The target is mRNA interferase from Deinococci.

Target sequence: MKQPASESATLERGQIVLVDFGERGQAEVSFKRPAVVVTNNFANYYAPLVTVIPITSQGLDNIYPMQLLLPYTQTGLPKDSKAQVELIGHIRKDRIVRPVGRLSAELLGELDRRIREHLAL

Starting nanobody (VHH), numbered sequentially along the chain: QVQLQESGGGLVQAGGSLRLSCAASGSIFSGSYVGWYRQAPGKQRELLASITARGKPEYADSVKDRFTISRDNAKNTVYLQINSLKPEDTAVYYCNSEVWGSSDGFYSYWGQGTQVTVSS

All structures and outcomes here come from computed predictions, and none is measured.

## Variant 1: Phe106 to Leu

Changing Phe106 to Leu in the binder's CDR3 gives a variant that scores below the starting design. Leucine stays hydrophobic but gives up the broad aromatic ring. Neither design is placed reliably on the target, so contacts cannot explain the drop. The start remains the running best.

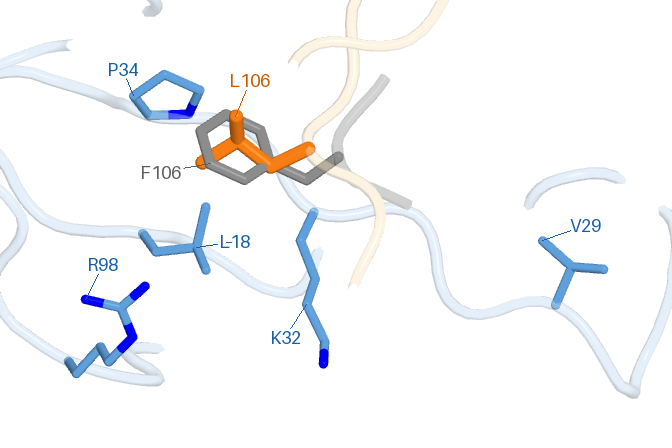
Phe106 to Leu, with the old side chain in gray, the new one in orange, and target Leu18, Val29, Lys32, Pro34 and Arg98 in blue. Throughout, dashed lines are the polar contacts of just the one model drawn; the discussion ignores those that don't recur across predictions.

## Variant 2: Tyr59 to Val

Tyr59 to Val, in CDR2, scores about level with the running best. The valine makes no consistent contact with the target, which may be why the smaller side chain matters little. The mutation is not kept.

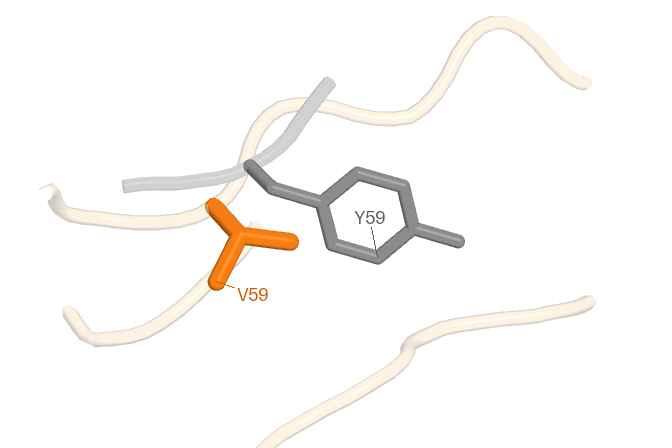
Tyr59 to Val, with no target residue near enough to draw.

## Variant 3: Gly105 to Asn

In CDR3, Gly105 to Asn is predicted to improve binding. The glycine design has no dependable placement, whereas Asn105 rests against target Phe31 and hydrogen-bonds to the backbone of target Ser30 and Lys32. An amide side chain suits exposed backbone groups, and replacing glycine also restricts the loop's flexibility. Either effect could help CDR3 settle. This variant becomes the running best.

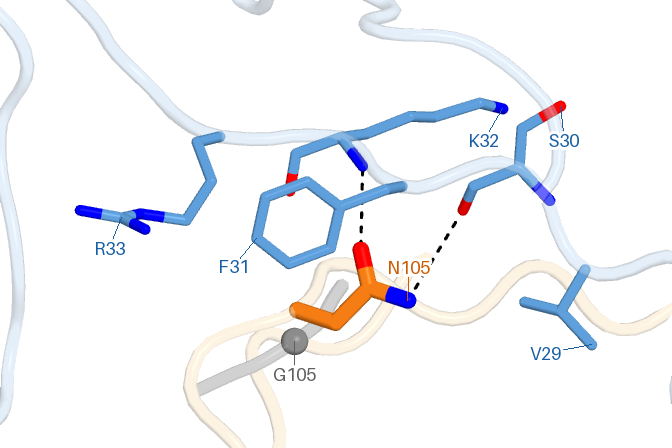
Gly105 to Asn beside the target stretch from Val29 to Arg33.

## Variant 4: Glu98 to His, Gly101 to Leu, Phe106 to Tyr

Three CDR3 mutations, Glu98 to His, Gly101 to Leu and Phe106 to Tyr, together score far below the running best. Beforehand, binder Glu98 forms a salt bridge with target Arg98, binder Gly101 grazes target Ser57 and Lys79, and binder Phe106 lies against target Leu18, Lys32 and Pro34. Afterward, the binding geometry is uncertain.

The lost charge, the bulk at position 101 or a hydroxyl on a largely nonpolar patch could each contribute, and this variant cannot separate them. None is carried forward.

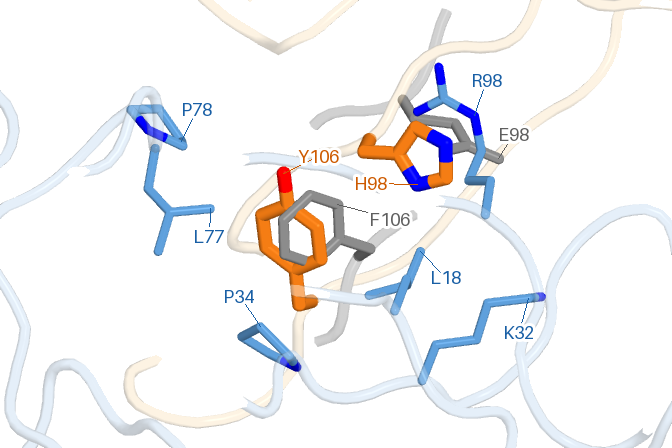
Phe106 to Tyr and Glu98 to His, with target residues including Leu18, Lys32, Pro34 and Arg98.

## Variant 5: Asp104 to Gly

Asp104 to Gly, also in CDR3, is predicted to impair binding severely. The aspartate pairs its charge with target Arg33, hydrogen-bonds to target Thr56 and Ser57, including the Ser57 backbone, and touches target Gln58. Glycine offers no side chain to this polar cluster, and the nanobody loses its defined placement. The carboxylate appears to be an anchor, and Asp104 stays.

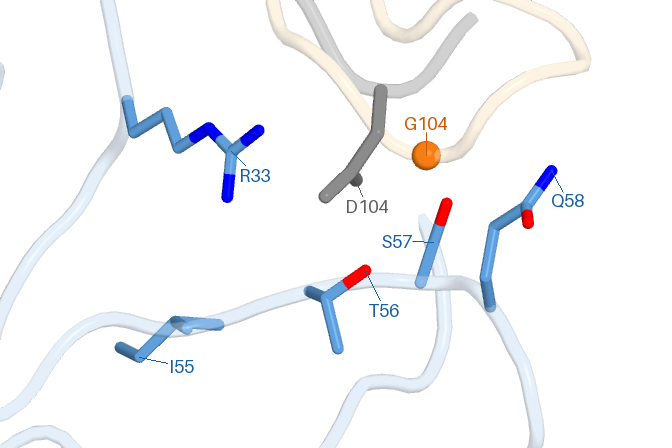
Asp104 to Gly, with target Arg33, Ile55, Thr56, Ser57 and Gln58.

## Variant 6: Asp104 to Glu

With Asp104 to Glu, the design scores far below the running best. Glutamate keeps the negative charge but extends it by one methylene, and no reliable complex is predicted. Taken with the glycine result, this suggests that target Arg33, Thr56 and Ser57 need a carboxylate at aspartate's reach. The running best is unchanged.

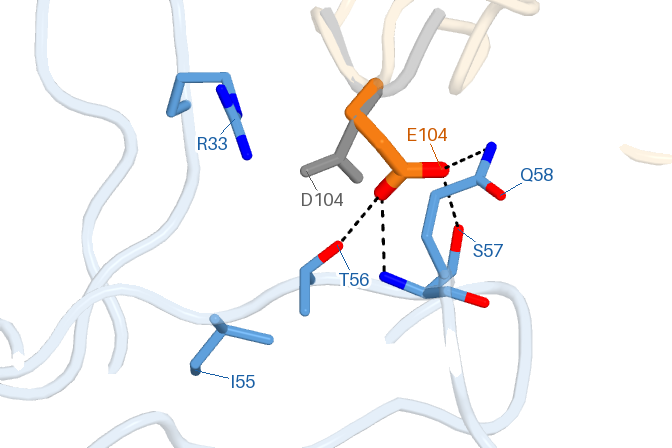
Asp104 to Glu near target Arg33 and the segment from Ile55 to Gln58.

## Variant 7: Tyr107 to Trp

Predicted binding is essentially unchanged by Tyr107 to Trp in CDR3. Both rings lean on target Val29, and the larger indole finds no additional partner. Either aromatic seems adequate for this small hydrophobic contact, and Tyr107 is retained.

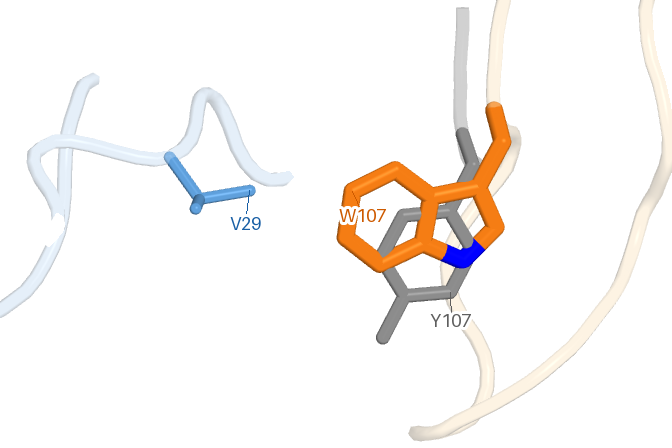
Tyr107 to Trp next to target Val29.

## Variant 8: Trp100 to Leu

The CDR3 mutation Trp100 to Leu scores far below the running best. The tryptophan spans target Pro34, Ile55 to Ser57, Leu77 to Lys79, and Ser81, while its backbone hydrogen-bonds to target Lys79. With leucine, the prediction finds no trustworthy arrangement. A smaller, branched side chain probably cannot bridge these segments as the flat indole does. Trp100 stays.

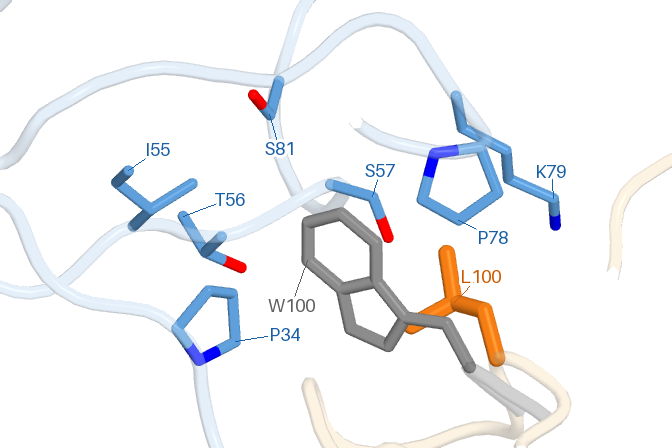
Trp100 to Leu among target Pro34, Ile55, Thr56, Ser57, Pro78, Lys79 and Ser81.

## Variant 9: Lys56 to Gln

Lys56 to Gln, in CDR2, scores above the running best. Neither side chain holds a lasting contact with the target, but the nanobody shifts. Binder Tyr33 trades packing against target Arg98 for a backbone hydrogen bond to it, and now meets target Pro78 and Val100. Binder Glu98 loses its salt bridge to target Arg98, and binder Trp100 leaves target Ser81.

The benefit looks indirect, and the contacts do not show why removing this positive charge moves the binder. Gln56 is carried forward.

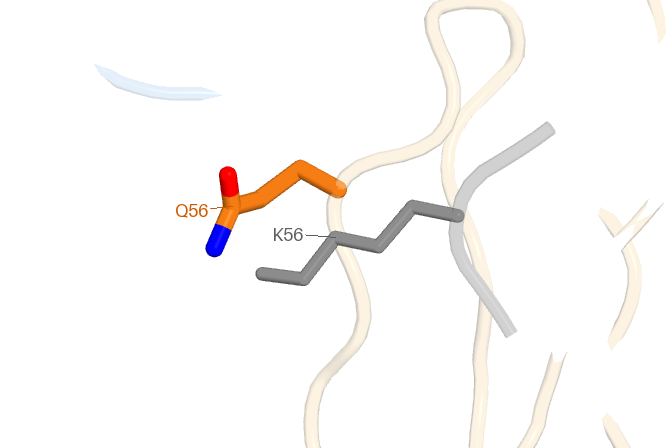
Lys56 to Gln, with no target residue within drawing range.

## Variant 10: Glu98 to His

On its own, Glu98 to His is predicted to impair binding greatly. In the shifted running best, this CDR3 glutamate sits against target Leu18, Lys32 and Arg98 and forms a salt bridge with the lysine. The histidine variant cannot be positioned with confidence. A mostly neutral imidazole cannot replace the charge pair, which is a likely cause. Glu98 is kept.

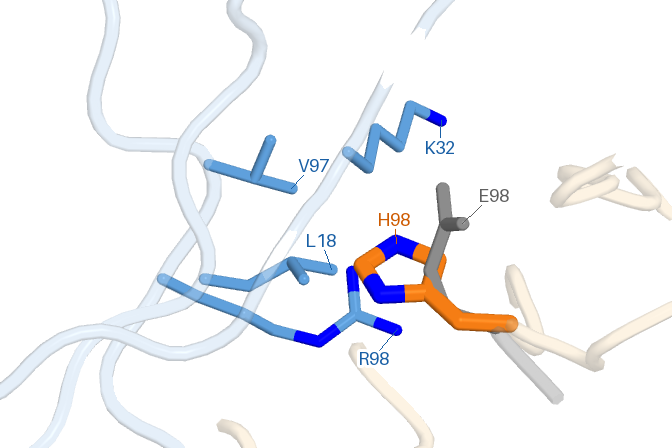
Glu98 to His laid onto the earlier design's pose, with target Leu18, Lys32, Val97 and Arg98.

## Variant 11: Phe106 to Val

Mutating Phe106 to Val leaves the design scoring far below the running best. The phenyl ring covers target Leu18, Lys32 and Pro34, and with valine the docking becomes uncertain. Valine is probably too short to cover this patch. Leucine also scores lower in the starting design, so hydrophobicity alone seems insufficient. Phe106 stays.

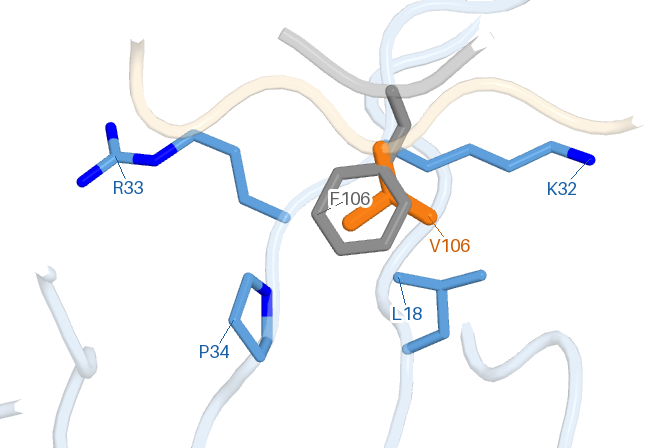
Phe106 to Val, with target Leu18, Lys32, Arg33 and Pro34.

## Variant 12: Glu58 to Phe

Glu58 to Phe, in CDR2, is predicted to improve binding. Both residues contact target Pro99, but an aromatic face is plausibly a better partner for proline's nonpolar ring than a charged glutamate. The gain comes even though binder Asp104 loses its packing against target Gln58. Phe58 joins the running best.

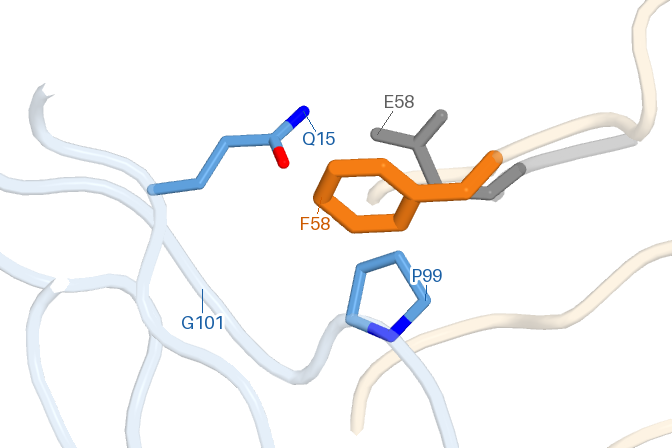
Glu58 to Phe beside target Gln15, Pro99 and Gly101.

## Variant 13: Glu98 to His

With Phe58 in place, Glu98 to His scores far below the running best. The histidine keeps glutamate's packing against target Leu18 and Lys32 and adds a hydrogen bond to target Arg98, but the salt bridge to target Lys32 is gone. Since the packing survives, the missing charge is the likelier explanation. The mutation is dropped.

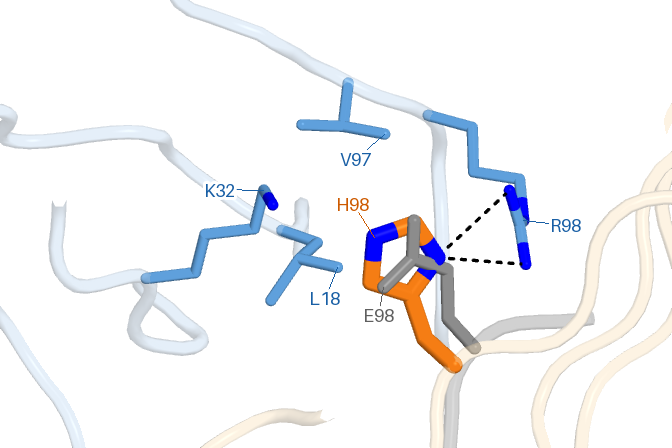
Glu98 to His, with target Leu18, Lys32, Val97 and Arg98.

## Variant 14: Tyr33 to Val, Arg54 to Leu, Pro57 to Gly

Tyr33 to Val in CDR1, combined with Arg54 to Leu and Pro57 to Gly in CDR2, scores above the running best. Val33 preserves the backbone hydrogen bond to target Arg98 and the contact with target Val100, but no longer reaches target Pro78. Leu54 keeps arginine's contacts with target Tyr72 and Gly76 and adds target Thr73. Position 57 has no persistent target contact before or after.

Nearby, binder Ser50 gains hydrogen bonds to target Arg98 and the backbone of target Pro99, and binder Thr52 moves from target Val100 to Gly76. CDR2 may be seating more snugly, though no single mutation can take the credit. All three are carried forward.

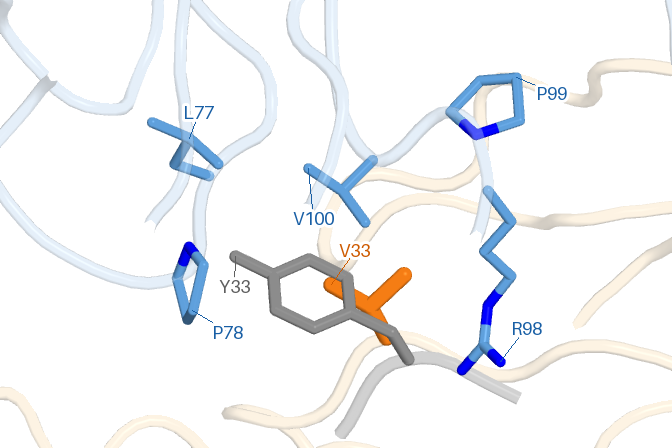
Tyr33 to Val, with target Leu77, Pro78, Arg98, Pro99 and Val100.

## Variant 15: Glu98 to His

On this new running best, Glu98 to His is predicted to impair binding. Histidine stays against target Leu18 and exchanges the salt bridge with target Lys32 for a hydrogen bond to target Arg98.

The changes spread along CDR3: binder Trp100 loses contact with target Thr56, binder Gly101 its backbone hydrogen bond to target Lys79, and binder Asp104 its salt bridge to target Arg33. New contacts from binder Val33 to target Pro78, and from binder Asn105 to target Phe31 and Lys32, apparently do not compensate. Glu98 remains.

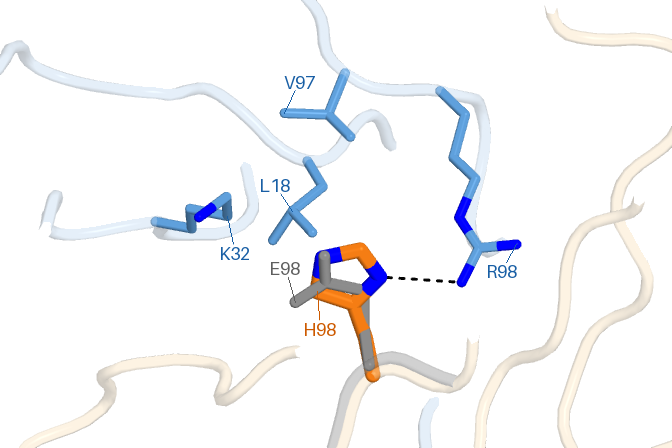
Glu98 to His near target Leu18, Lys32, Val97 and Arg98.

## Variant 16: Val34 to Thr, Glu98 to His, Phe106 to Tyr

The variant combining Val34 to Thr in CDR1 with Glu98 to His and Phe106 to Tyr in CDR3 scores far below the running best. Either residue at binder position 34 only brushes target Arg98. His98 hydrogen-bonds to that arginine but lacks the salt bridge to target Lys32. Tyr106 still lies on target Leu18 and Pro34, while its packing against target Lys32 gives way to a hydrogen bond between their backbones.

Binder Thr52 returns from target Gly76 to Val100, and binder Asn105 picks up target Ser30 and Phe31. The drop exceeds that of His98 alone in the same background, suggesting a further cost from Thr34, Tyr106 or both. None is kept.

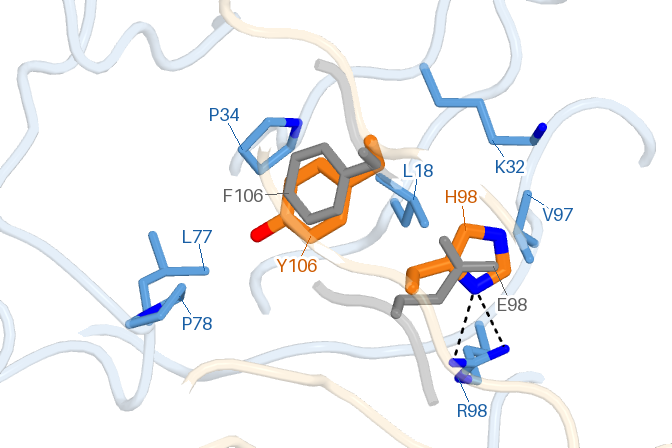
Phe106 to Tyr and Glu98 to His, with target residues including Leu18, Lys32, Pro34, Val97 and Arg98.

## Final design

Variant 14 is the overall best, carrying Tyr33 to Val, Arg54 to Leu, Lys56 to Gln, Pro57 to Gly, Glu58 to Phe and Gly105 to Asn. It scores far above the start, and its interface is predicted with confidence.

Final sequence: QVQLQESGGGLVQAGGSLRLSCAASGSIFSGSVVGWYRQAPGKQRELLASITALGQGFYADSVKDRFTISRDNAKNTVYLQINSLKPEDTAVYYCNSEVWGSSDNFYSYWGQGTQVTVSS

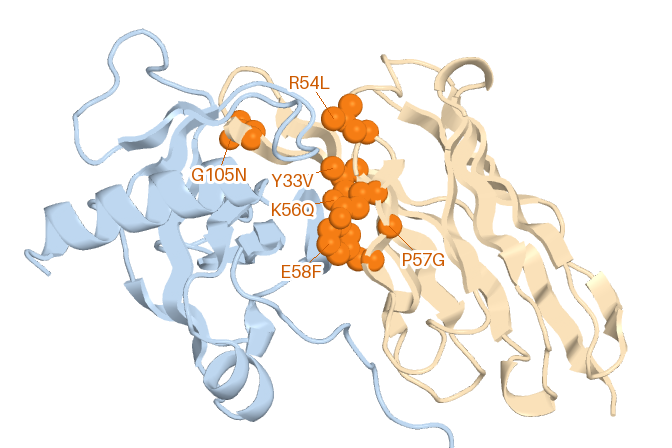
The whole final complex, with the target in pale blue, the binder in pale orange and the side chains that differ from the start as orange spheres.

## What the target wants

The predictions favor a CDR3 built around two acids and two aromatics. Binder Glu98 pairs with target Lys32, and binder Asp104 fits among target Arg33, Thr56 and Ser57. Binder Trp100 bridges target Pro34, Thr56, Ser57 and the Leu77 to Lys79 loop, while binder Phe106 covers target Leu18, Lys32 and Pro34. Asparagine is favored over glycine at binder position 105, although its early contacts are not a steady part of the final interface.

In CDR2, the predictions favor neutral glutamine at 56 and phenylalanine at 58, whose ring ends up against target Gln15, Pro99, Gly101 and Arg102. Binder Val33, Leu54 and Gly57 are supported only as a set. Target Arg98 is a hub in the final model, hydrogen-bonded by binder Tyr37, Ser50, Asn96 and the Val33 backbone, though those three side chains are untested.

Valine at binder position 59 and tryptophan at 107 make little predicted difference. The changes to avoid, according to the predictions, are histidine in place of Glu98, removing or lengthening the Asp104 side chain, and smaller aliphatic residues in place of Trp100 or Phe106.